Mutating a nanobody against the mRNA interferase RelE/StbE

The target, a bacterial RelE/StbE mRNA interferase: MPFEILYHPDVKLYDLQNIDKKTREKIKNVIEKRLRVAPQHYGKPLRKTLKGYWKLRVGDYRVVFKISGDEIWILGIIHRKDVY

The starting nanobody, numbered sequentially rather than by an antibody scheme: QVQLQESGGGLVQAGGSLRLSCAASGSISSIDAMGWYRQAPGKEREFVAGISSGGETDYADSVKGRFTISRDNAKNTVYLQMNSLKPEDTAVYYCAVQVRRPSDVPLFDEDLFQYWGQGTQVTVSS

Computed backbone of the complex, before any changes:
């Protein structure tokens, strides 16, 4: 059974508002395609935190998510700013 | 847009102390986590200390008991008090911040920090 993808309200209210429509669609498609079926294959566990928190790289973005049973909560879509 | 200004680095003898400061400025709606990383020549950048907006802290094992992180939320400034310095603490120290994350625990993973300072050199002589 694939995982249910749930978005934290703050992701919709803040993170997505700073991302153009085309990039939002690309990120959403990667999340739905990869995390719904194989979140632990595509994701990497976060360091310096409790078990159950993960990251997924999508281009210049990091998608932060939590796996809880058969649910995946998208907690953040963070643009990684490279200094140079 | 967030800009970071680090200060307080320098040369100190072993056993001495330094206090690093890093002020964040710019278009700041919310800073959740602030932290310090360091990189010695020939080594990977490593976590030193982190502090959340709620005051939760974490430290690398190598600095526990010697370093103290703190923050002044009104000034958007993070501090690192470094006591009992050792030659192995010699490195470039980087300030880093994460703007907003929805989590019930602090998340200090290096990849989640969006903005980084240019670094300040700390040199500890024996």
């Amino acid at each position: 059974m694939p995982f249910e993808i749930l978005y934290h309200p703050d992701v919709k209210l803040y993170d997505l508002q700073n991302i153009d429509k085309k990039t939002r669609e690309k990120i959403k498609n990667v999340i739905e395609k990869r995390l719904r079926v194989a979140p632990q294959h595509y994701g990497k566990p976060l360091r310096k935190t409790l078990k159950g928190y993960w990251k997924l790289r999508v281009g210049d973005y990091r998608v932060v998510f939590k796996i809880s049973g058969d649910e995946i909560w998208i907690l953040g879509i963070i643009h990684r700013k490279d200094v140079y | 847009q967030v800009q970071l200004q680090e200060s307080g680095g320098g040369l100190v003898q072993a056993g001495g102390s330094l206090r690093l400061s890093c002020a964040a400025s710019g278009s700041i709606s919310s800073i959740d986590a602030m932290g310090w990383y360091r990189q010695a020549p020939g080594k990977e950048r490593e976590f030193v200390a982190g502090i959340s907006s709620g005051g939760e802290t974490d430290y690398a094992d190598s600095v526990k008991g010697r370093f103290t992180i703190s923050r002044d939320n009104a000034k958007n400034t993070v501090y690192l008090q470094m006591n009992s310095l050792k030659p192995e603490d010699t490195a470039v120290y980087y300030c880093a911040v994460q703007v907003r994350r929805p989590s019930d625990v602090p998340l200090f993973d290096e990849d989640l920090f969006q903005y980084w300072g240019q670094g300040t050199q700390v040199t500890v002589s024996s």

The target's site includes Asp10, Tyr14 and Asp15 in helices, Lys55, Arg62, Val64, Leu75 and Ile78 in strands, and loop residues around Leu46 to Tyr53 and Arg80 to Asp82. The nanobody meets it mainly through CDR3, where all mutations lie unless noted. Every structure and outcome here is computed, not measured. Each mutant is compared with the reference, the best design so far.

The first mutant carries D58W in CDR2, S103N and Y115R. Asp58 forms a salt bridge with the target's Lys48, while Ser103 and Tyr115 graze its Tyr53 and Lys81. Provided these mutations are present, the binder's predicted hold stays about the same, and the starting design remains the reference. Trp58 finds no lasting partner, Asn103 brushes the target's Leu75, and Arg115 meets its Asp82. New backbone hydrogen bonds elsewhere may offset the lost salt bridges.

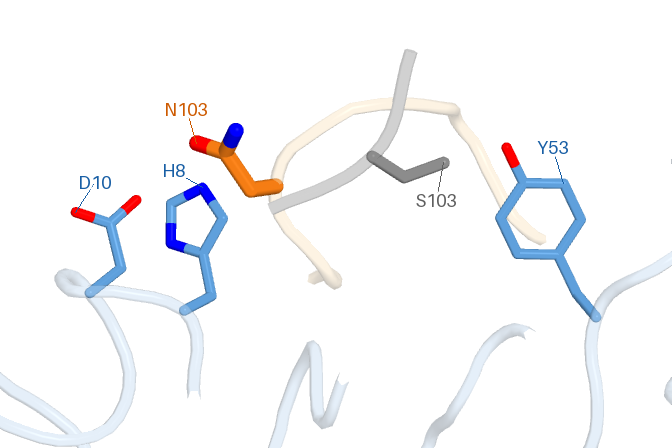
S103N near the target's His8, Asp10 and Tyr53, with the old side chain gray, the new one orange and target residues blue. Each close-up shows one of several predicted models, with close polar atoms joined by dashes; the text counts only contacts that most of the models share.

Next come V105I, D109N and L112F. Val105 rests on the target's Tyr53, and Leu112 on its Leu46 and Val64. Asp109 pairs with the target's Lys55 and hydrogen-bonds to its Arg47 backbone. With these mutations, predicted affinity falls, and the reference stands. The mutant has no reliable placement on the target. Removing the charge beside Lys55 could be responsible, as could the added bulk.

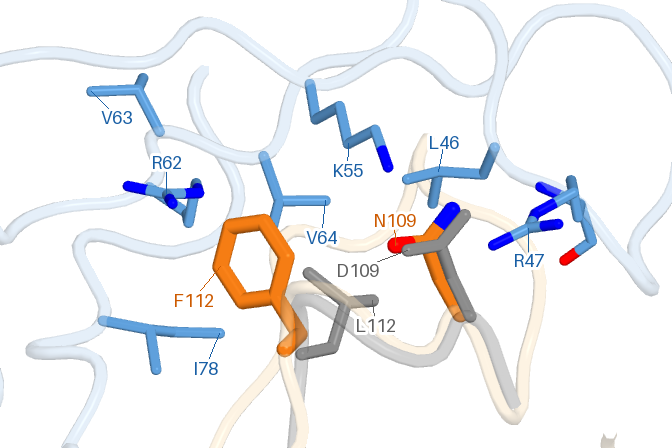
D109N and L112F overlaid on the reference pose, near the target's Leu46, Arg47, Lys55 and Val64.

L107Q, D111Q and Y115F follow. Leu107 lies against the target's Leu46, Thr49 and Tyr53, Asp111 bridges its Lys55 and Arg80, and Tyr115 skims its Lys81. The predicted effect is weaker binding, so none is kept. The complex is too uncertain to read, but a neutral glutamine at 111 cannot form the aspartate's salt bridges.

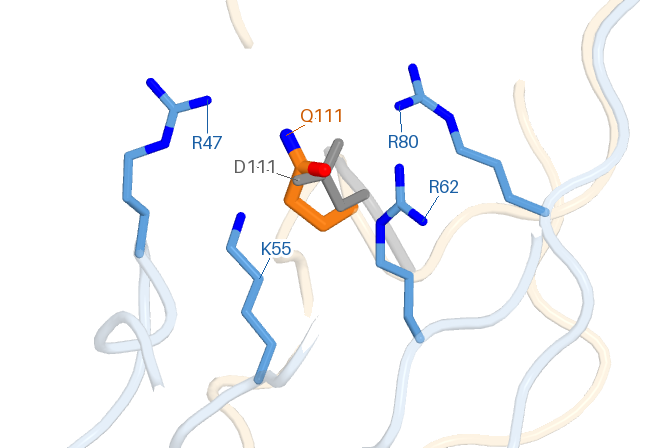
D111Q overlaid on the reference pose, among the target's Lys55, Arg62 and Arg80.

Another mutant combines Q98H, L107F and F108L. Gln98 has no regular partner, Leu107 sits by the target's Leu46 and Tyr53, and Phe108 grazes its Arg47 and Lys48. Once these are in the sequence, affinity is expected to be lower, and the reference stays. No dependable binding arrangement emerges. A ring at 107 may crowd the target's loop, though the mutations cannot be separated.

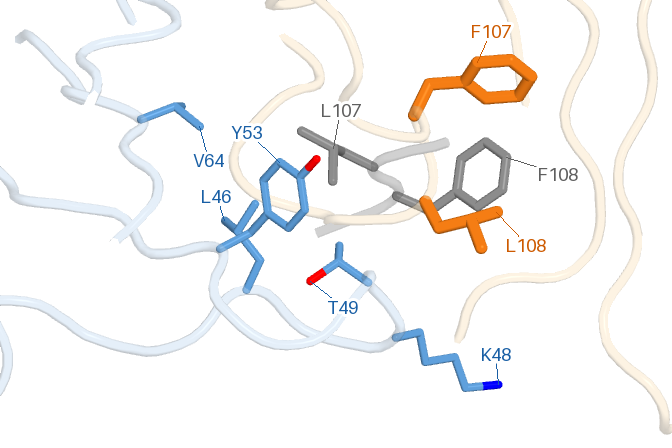
L107F and F108L near the target's Leu46, Lys48, Thr49 and Tyr53.

Now consider S103P, L107Y and L112Q. Ser103 just reaches the target's Tyr53, while both leucines contact its Leu46. Provided these mutations are present, the modelled hold loosens, and they are dropped. The binder's position is again uncertain. Proline may constrain CDR3, tyrosine adds bulk, and glutamine puts a polar group against a hydrophobic patch.

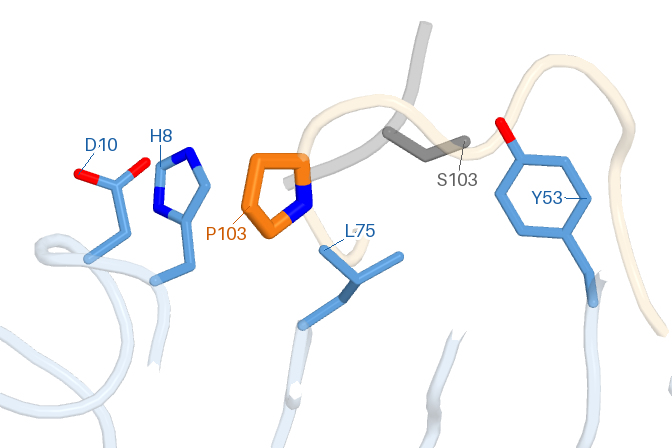
S103P near the target's His8, Asp10, Tyr53 and Leu75.

P102N and S103Y change neighboring residues. Pro102 touches the target's His8 and Leu75, and Ser103 lies at the edge of its Tyr53. With this pair, predicted affinity stays about where it was, as does the reference. Asn102 keeps His8 but loses Leu75, while Tyr103 spreads over the target's Tyr53, Val64 and Leu75. Gain and loss may cancel.

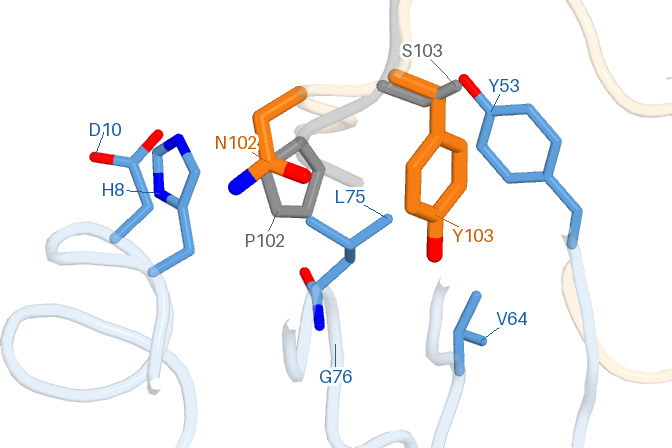
P102N and S103Y near the target's His8, Tyr53, Val64 and Leu75.

The next mutant has P106Q and D109K. Pro106 brushes the target's Lys48 and Thr49, and Asp109 engages its Arg47 backbone and Lys55. The expected effect is that binding gets weaker, so the reference is unchanged. There is no trustworthy pose to inspect, but lysine at 109 would plausibly repel the target's Lys55, and losing proline may loosen CDR3.

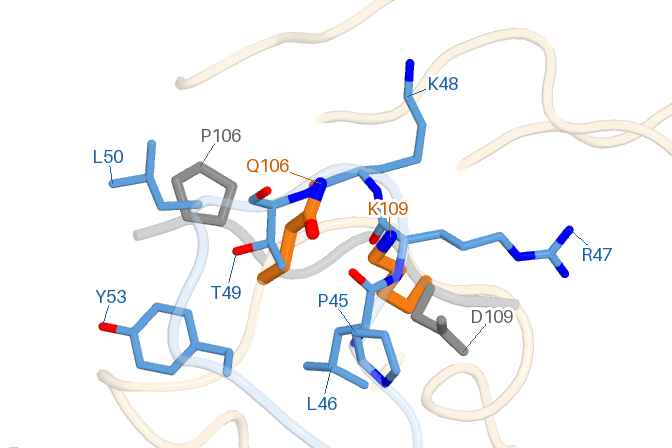
P106Q and D109K overlaid on the reference pose, near the target's Leu46, Arg47, Lys48 and Thr49.

A33E, in CDR1, comes with V99L. Neither original residue contacts the target consistently. Once both are in the sequence, computed affinity is about unchanged, and neither is retained. The new side chains also find no steady partner, which probably explains the result. Elsewhere, the binder gains hydrogen bonds to the target's Asp10 and Arg80 while Asp109 loses its salt bridge.

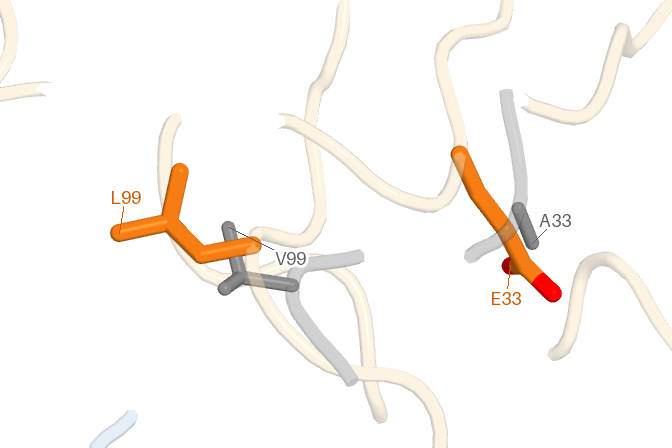
A33E and V99L, with no target residue close enough to draw.

D104E, V105E and L107N alter the middle of CDR3. Asp104 grazes the target's Tyr53, Val105 leans on it, and Leu107 touches it along with Leu46 and Thr49. Provided these mutations are present, the predicted hold tightens greatly, and this mutant becomes the reference. The Glu104 backbone hydrogen-bonds to the target's Tyr53, and Glu105 pairs with its Lys51. Asn107 stays against the target's Leu46 and bonds to its Arg47 backbone. This basic loop seems to suit polar partners, although the credit belongs to the set.

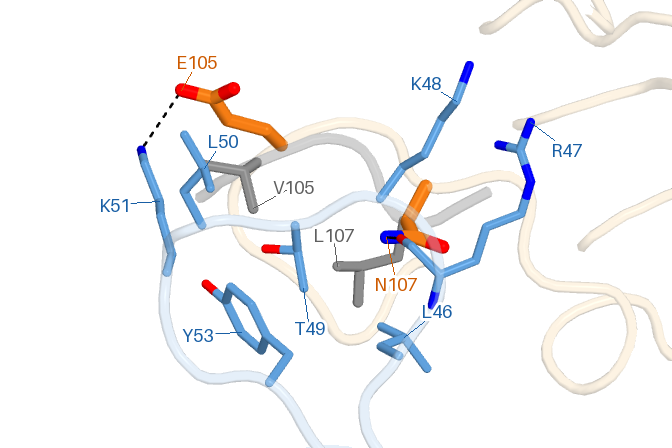
V105E and L107N near the target's Leu46, Arg47, Lys51 and Tyr53.

On this background come S103V, F108N and Y115F. Ser103 now lies against the target's Tyr53, Phe108 skims its Arg47, and Tyr115 has no steady partner. With these mutations, predicted affinity falls sharply, and the reference stands. The mutant cannot be placed reliably. Such modest contacts do not explain the drop, though Phe108 may help shape CDR3.

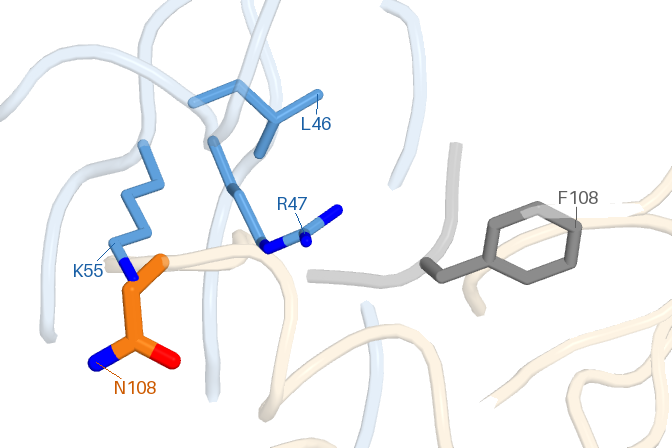
F108N overlaid on the reference pose, near the target's Leu46, Arg47 and Lys55.

R100F and D111W replace charges with rings. Arg100 pairs with the target's Asp10 and Asp15, rests on its Tyr14 and bonds to its Leu75 backbone. Asp111 bridges the target's Lys55, Arg62 and Arg80. The modelled effect is much weaker binding, so both are discarded. No credible pose results, presumably because neither ring can replace those salt bridges.

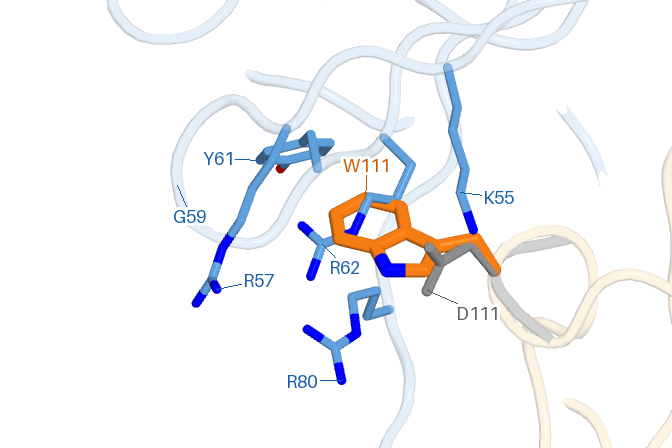
D111W overlaid on the reference pose, near the target's Lys55, Arg62 and Arg80.

Next are P102I and S103L. Pro102 now contacts the target's Val64 and Leu75, and Ser103 its Tyr53. Once these are in the sequence, predicted affinity is higher, and the mutant becomes the reference. Ile102 extends to the target's Gly76 and Ile78, Leu103 adds its Leu46, and the binder's Leu112 settles against Val64. Fuller coverage of this hydrophobic surface probably outweighs the loss of Glu104's backbone bond.

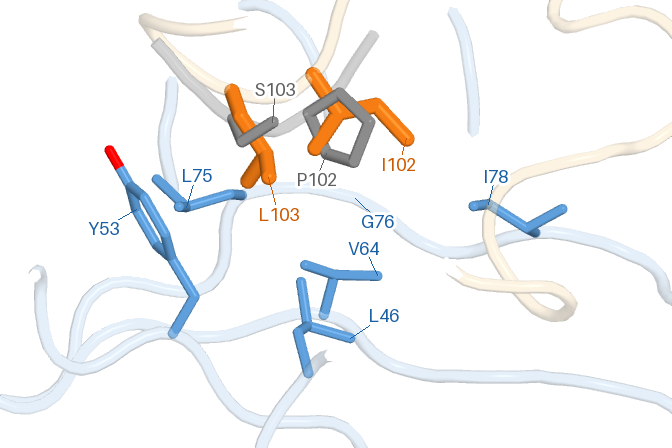
P102I and S103L near the target's Leu46, Tyr53, Val64, Leu75 and Ile78.

E110D and Q114E follow. Glu110 pairs with the target's Arg80, and Gln114 lies against its Ile78. Provided both are present, the modelled hold tightens, and they are carried forward. Asp110 switches to the target's Lys55. Glu114 gains a salt bridge and a backbone hydrogen bond with the target's Lys81, and the binder's framework Arg45 pairs with the target's Asp82. Closer engagement of this loop may explain the gain.

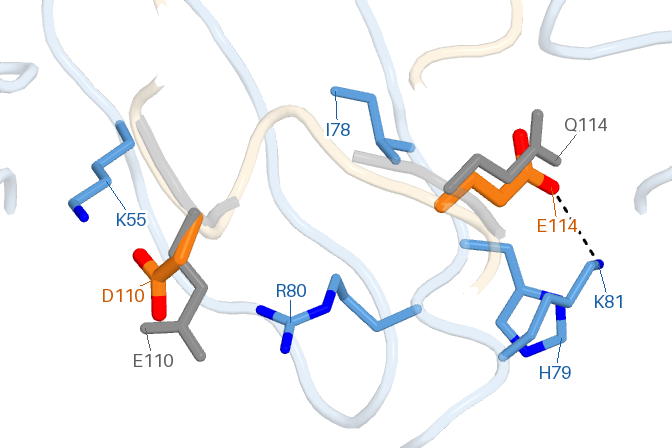
E110D and Q114E near the target's Lys55, Ile78, Arg80 and Lys81.

R100G, D111W and E114D come together. Arg100 holds the target's Tyr14 and Asp15, Asp111 its Lys55, Arg62 and Arg80, and Glu114 its Lys81. With these mutations, computed affinity drops steeply, and the reference stays. The binder has no well-defined position. Lost charge pairing is again the probable cause, but positions 100 and 111 change together, so their shares are unknown.

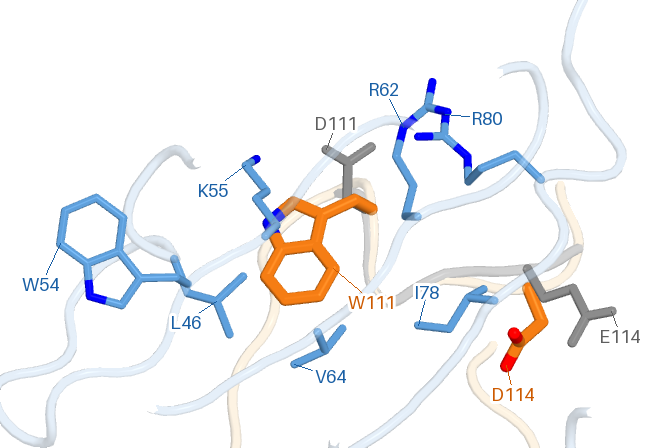
D111W and E114D overlaid on the reference pose, near the target's Lys55, Arg62, Ile78 and Arg80.

Q98R and R101K arrive with D110E, which restores the original glutamate. Gln98 and Arg101 lack steady target contacts, while Asp110 pairs with the target's Lys55. The predicted effect is stronger binding, making this the reference. Arg98 and Lys101 find no partners, and Glu110 returns to the target's Arg80. Glu104 gains backbone bonds to the target's Lys51 and Tyr53, while Glu105 trades its salt bridge for contact with Thr49 and Ile102 leaves Leu75 and Gly76. These shifts do not clearly explain the gain.

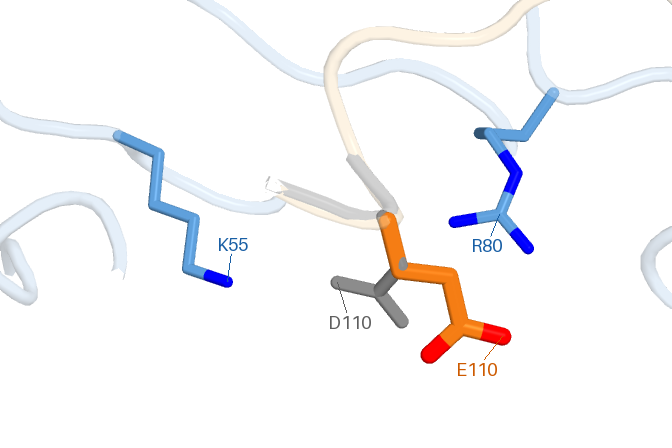
D110E near the target's Lys55 and Arg80.

L103V, E104D and N107R revisit the middle of CDR3. Leu103 covers the target's Leu46 and Tyr53, Glu104 bonds through its backbone to Lys51 and Tyr53, and Asn107 engages Leu46 and the Arg47 backbone. Once these are in the sequence, predicted affinity is far lower, and the reference stands. Asp104 gains a salt bridge with the target's Lys51, and Arg107 bonds to the backbone of its Arg47 and Lys48, but positions 103 and 107 both lose the target's Leu46. That loss, and a positive charge beside a basic loop, may outweigh the new bonds.

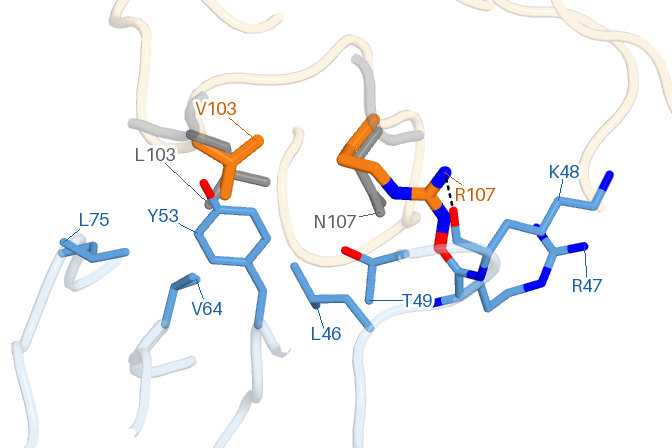
L103V and N107R near the target's Leu46, Arg47, Lys48 and Tyr53.

The best design therefore carries Q98R, R101K, P102I, S103L, D104E, V105E, L107N and Q114E. It has a confidently modelled interface and is predicted to bind far better than the start.

Its sequence: QVQLQESGGGLVQAGGSLRLSCAASGSISSIDAMGWYRQAPGKEREFVAGISSGGETDYADSVKGRFTISRDNAKNTVYLQMNSLKPEDTAVYYCAVRVRKILEEPNFDEDLFEYWGQGTQVTVSS

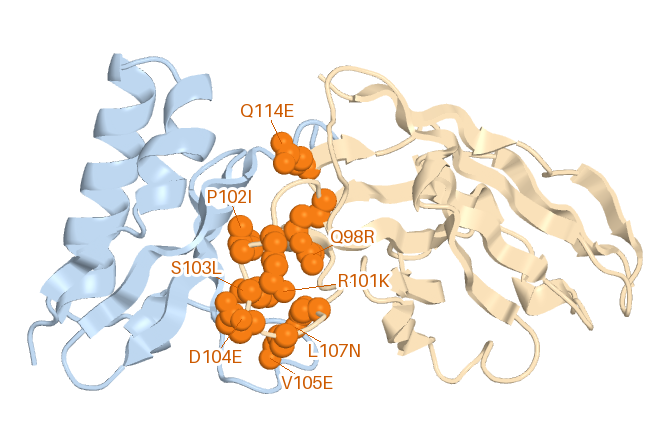
The final complex, with the target pale blue, the binder pale orange and side chains that differ from the start as orange spheres.

Against this target, the predictions favor complementary charges around a hydrophobic center. Keep the binder's Arg100 facing the target's Asp10 and Asp15, and Asp109 and Asp111 facing its basic patch of Lys55, Arg62 and Arg80. Either acid serves at 110. Aliphatic Ile102, Leu103 and Leu112 suit the target's Leu46, Tyr53 and Val64, while Glu104, Glu105 and the compact Asn107 hydrogen-bond along its Arg47 to Tyr53 loop. Glu114 belongs to a favorable pair, though it is not among the final model's main contacts.

Because mutations come in groups, the warnings apply to combinations. The predictions disfavor those that remove the charge at 100, 109 or 111, replace Phe108 or Leu112, put valine or proline at 103, or place a ring or a long side chain at 107.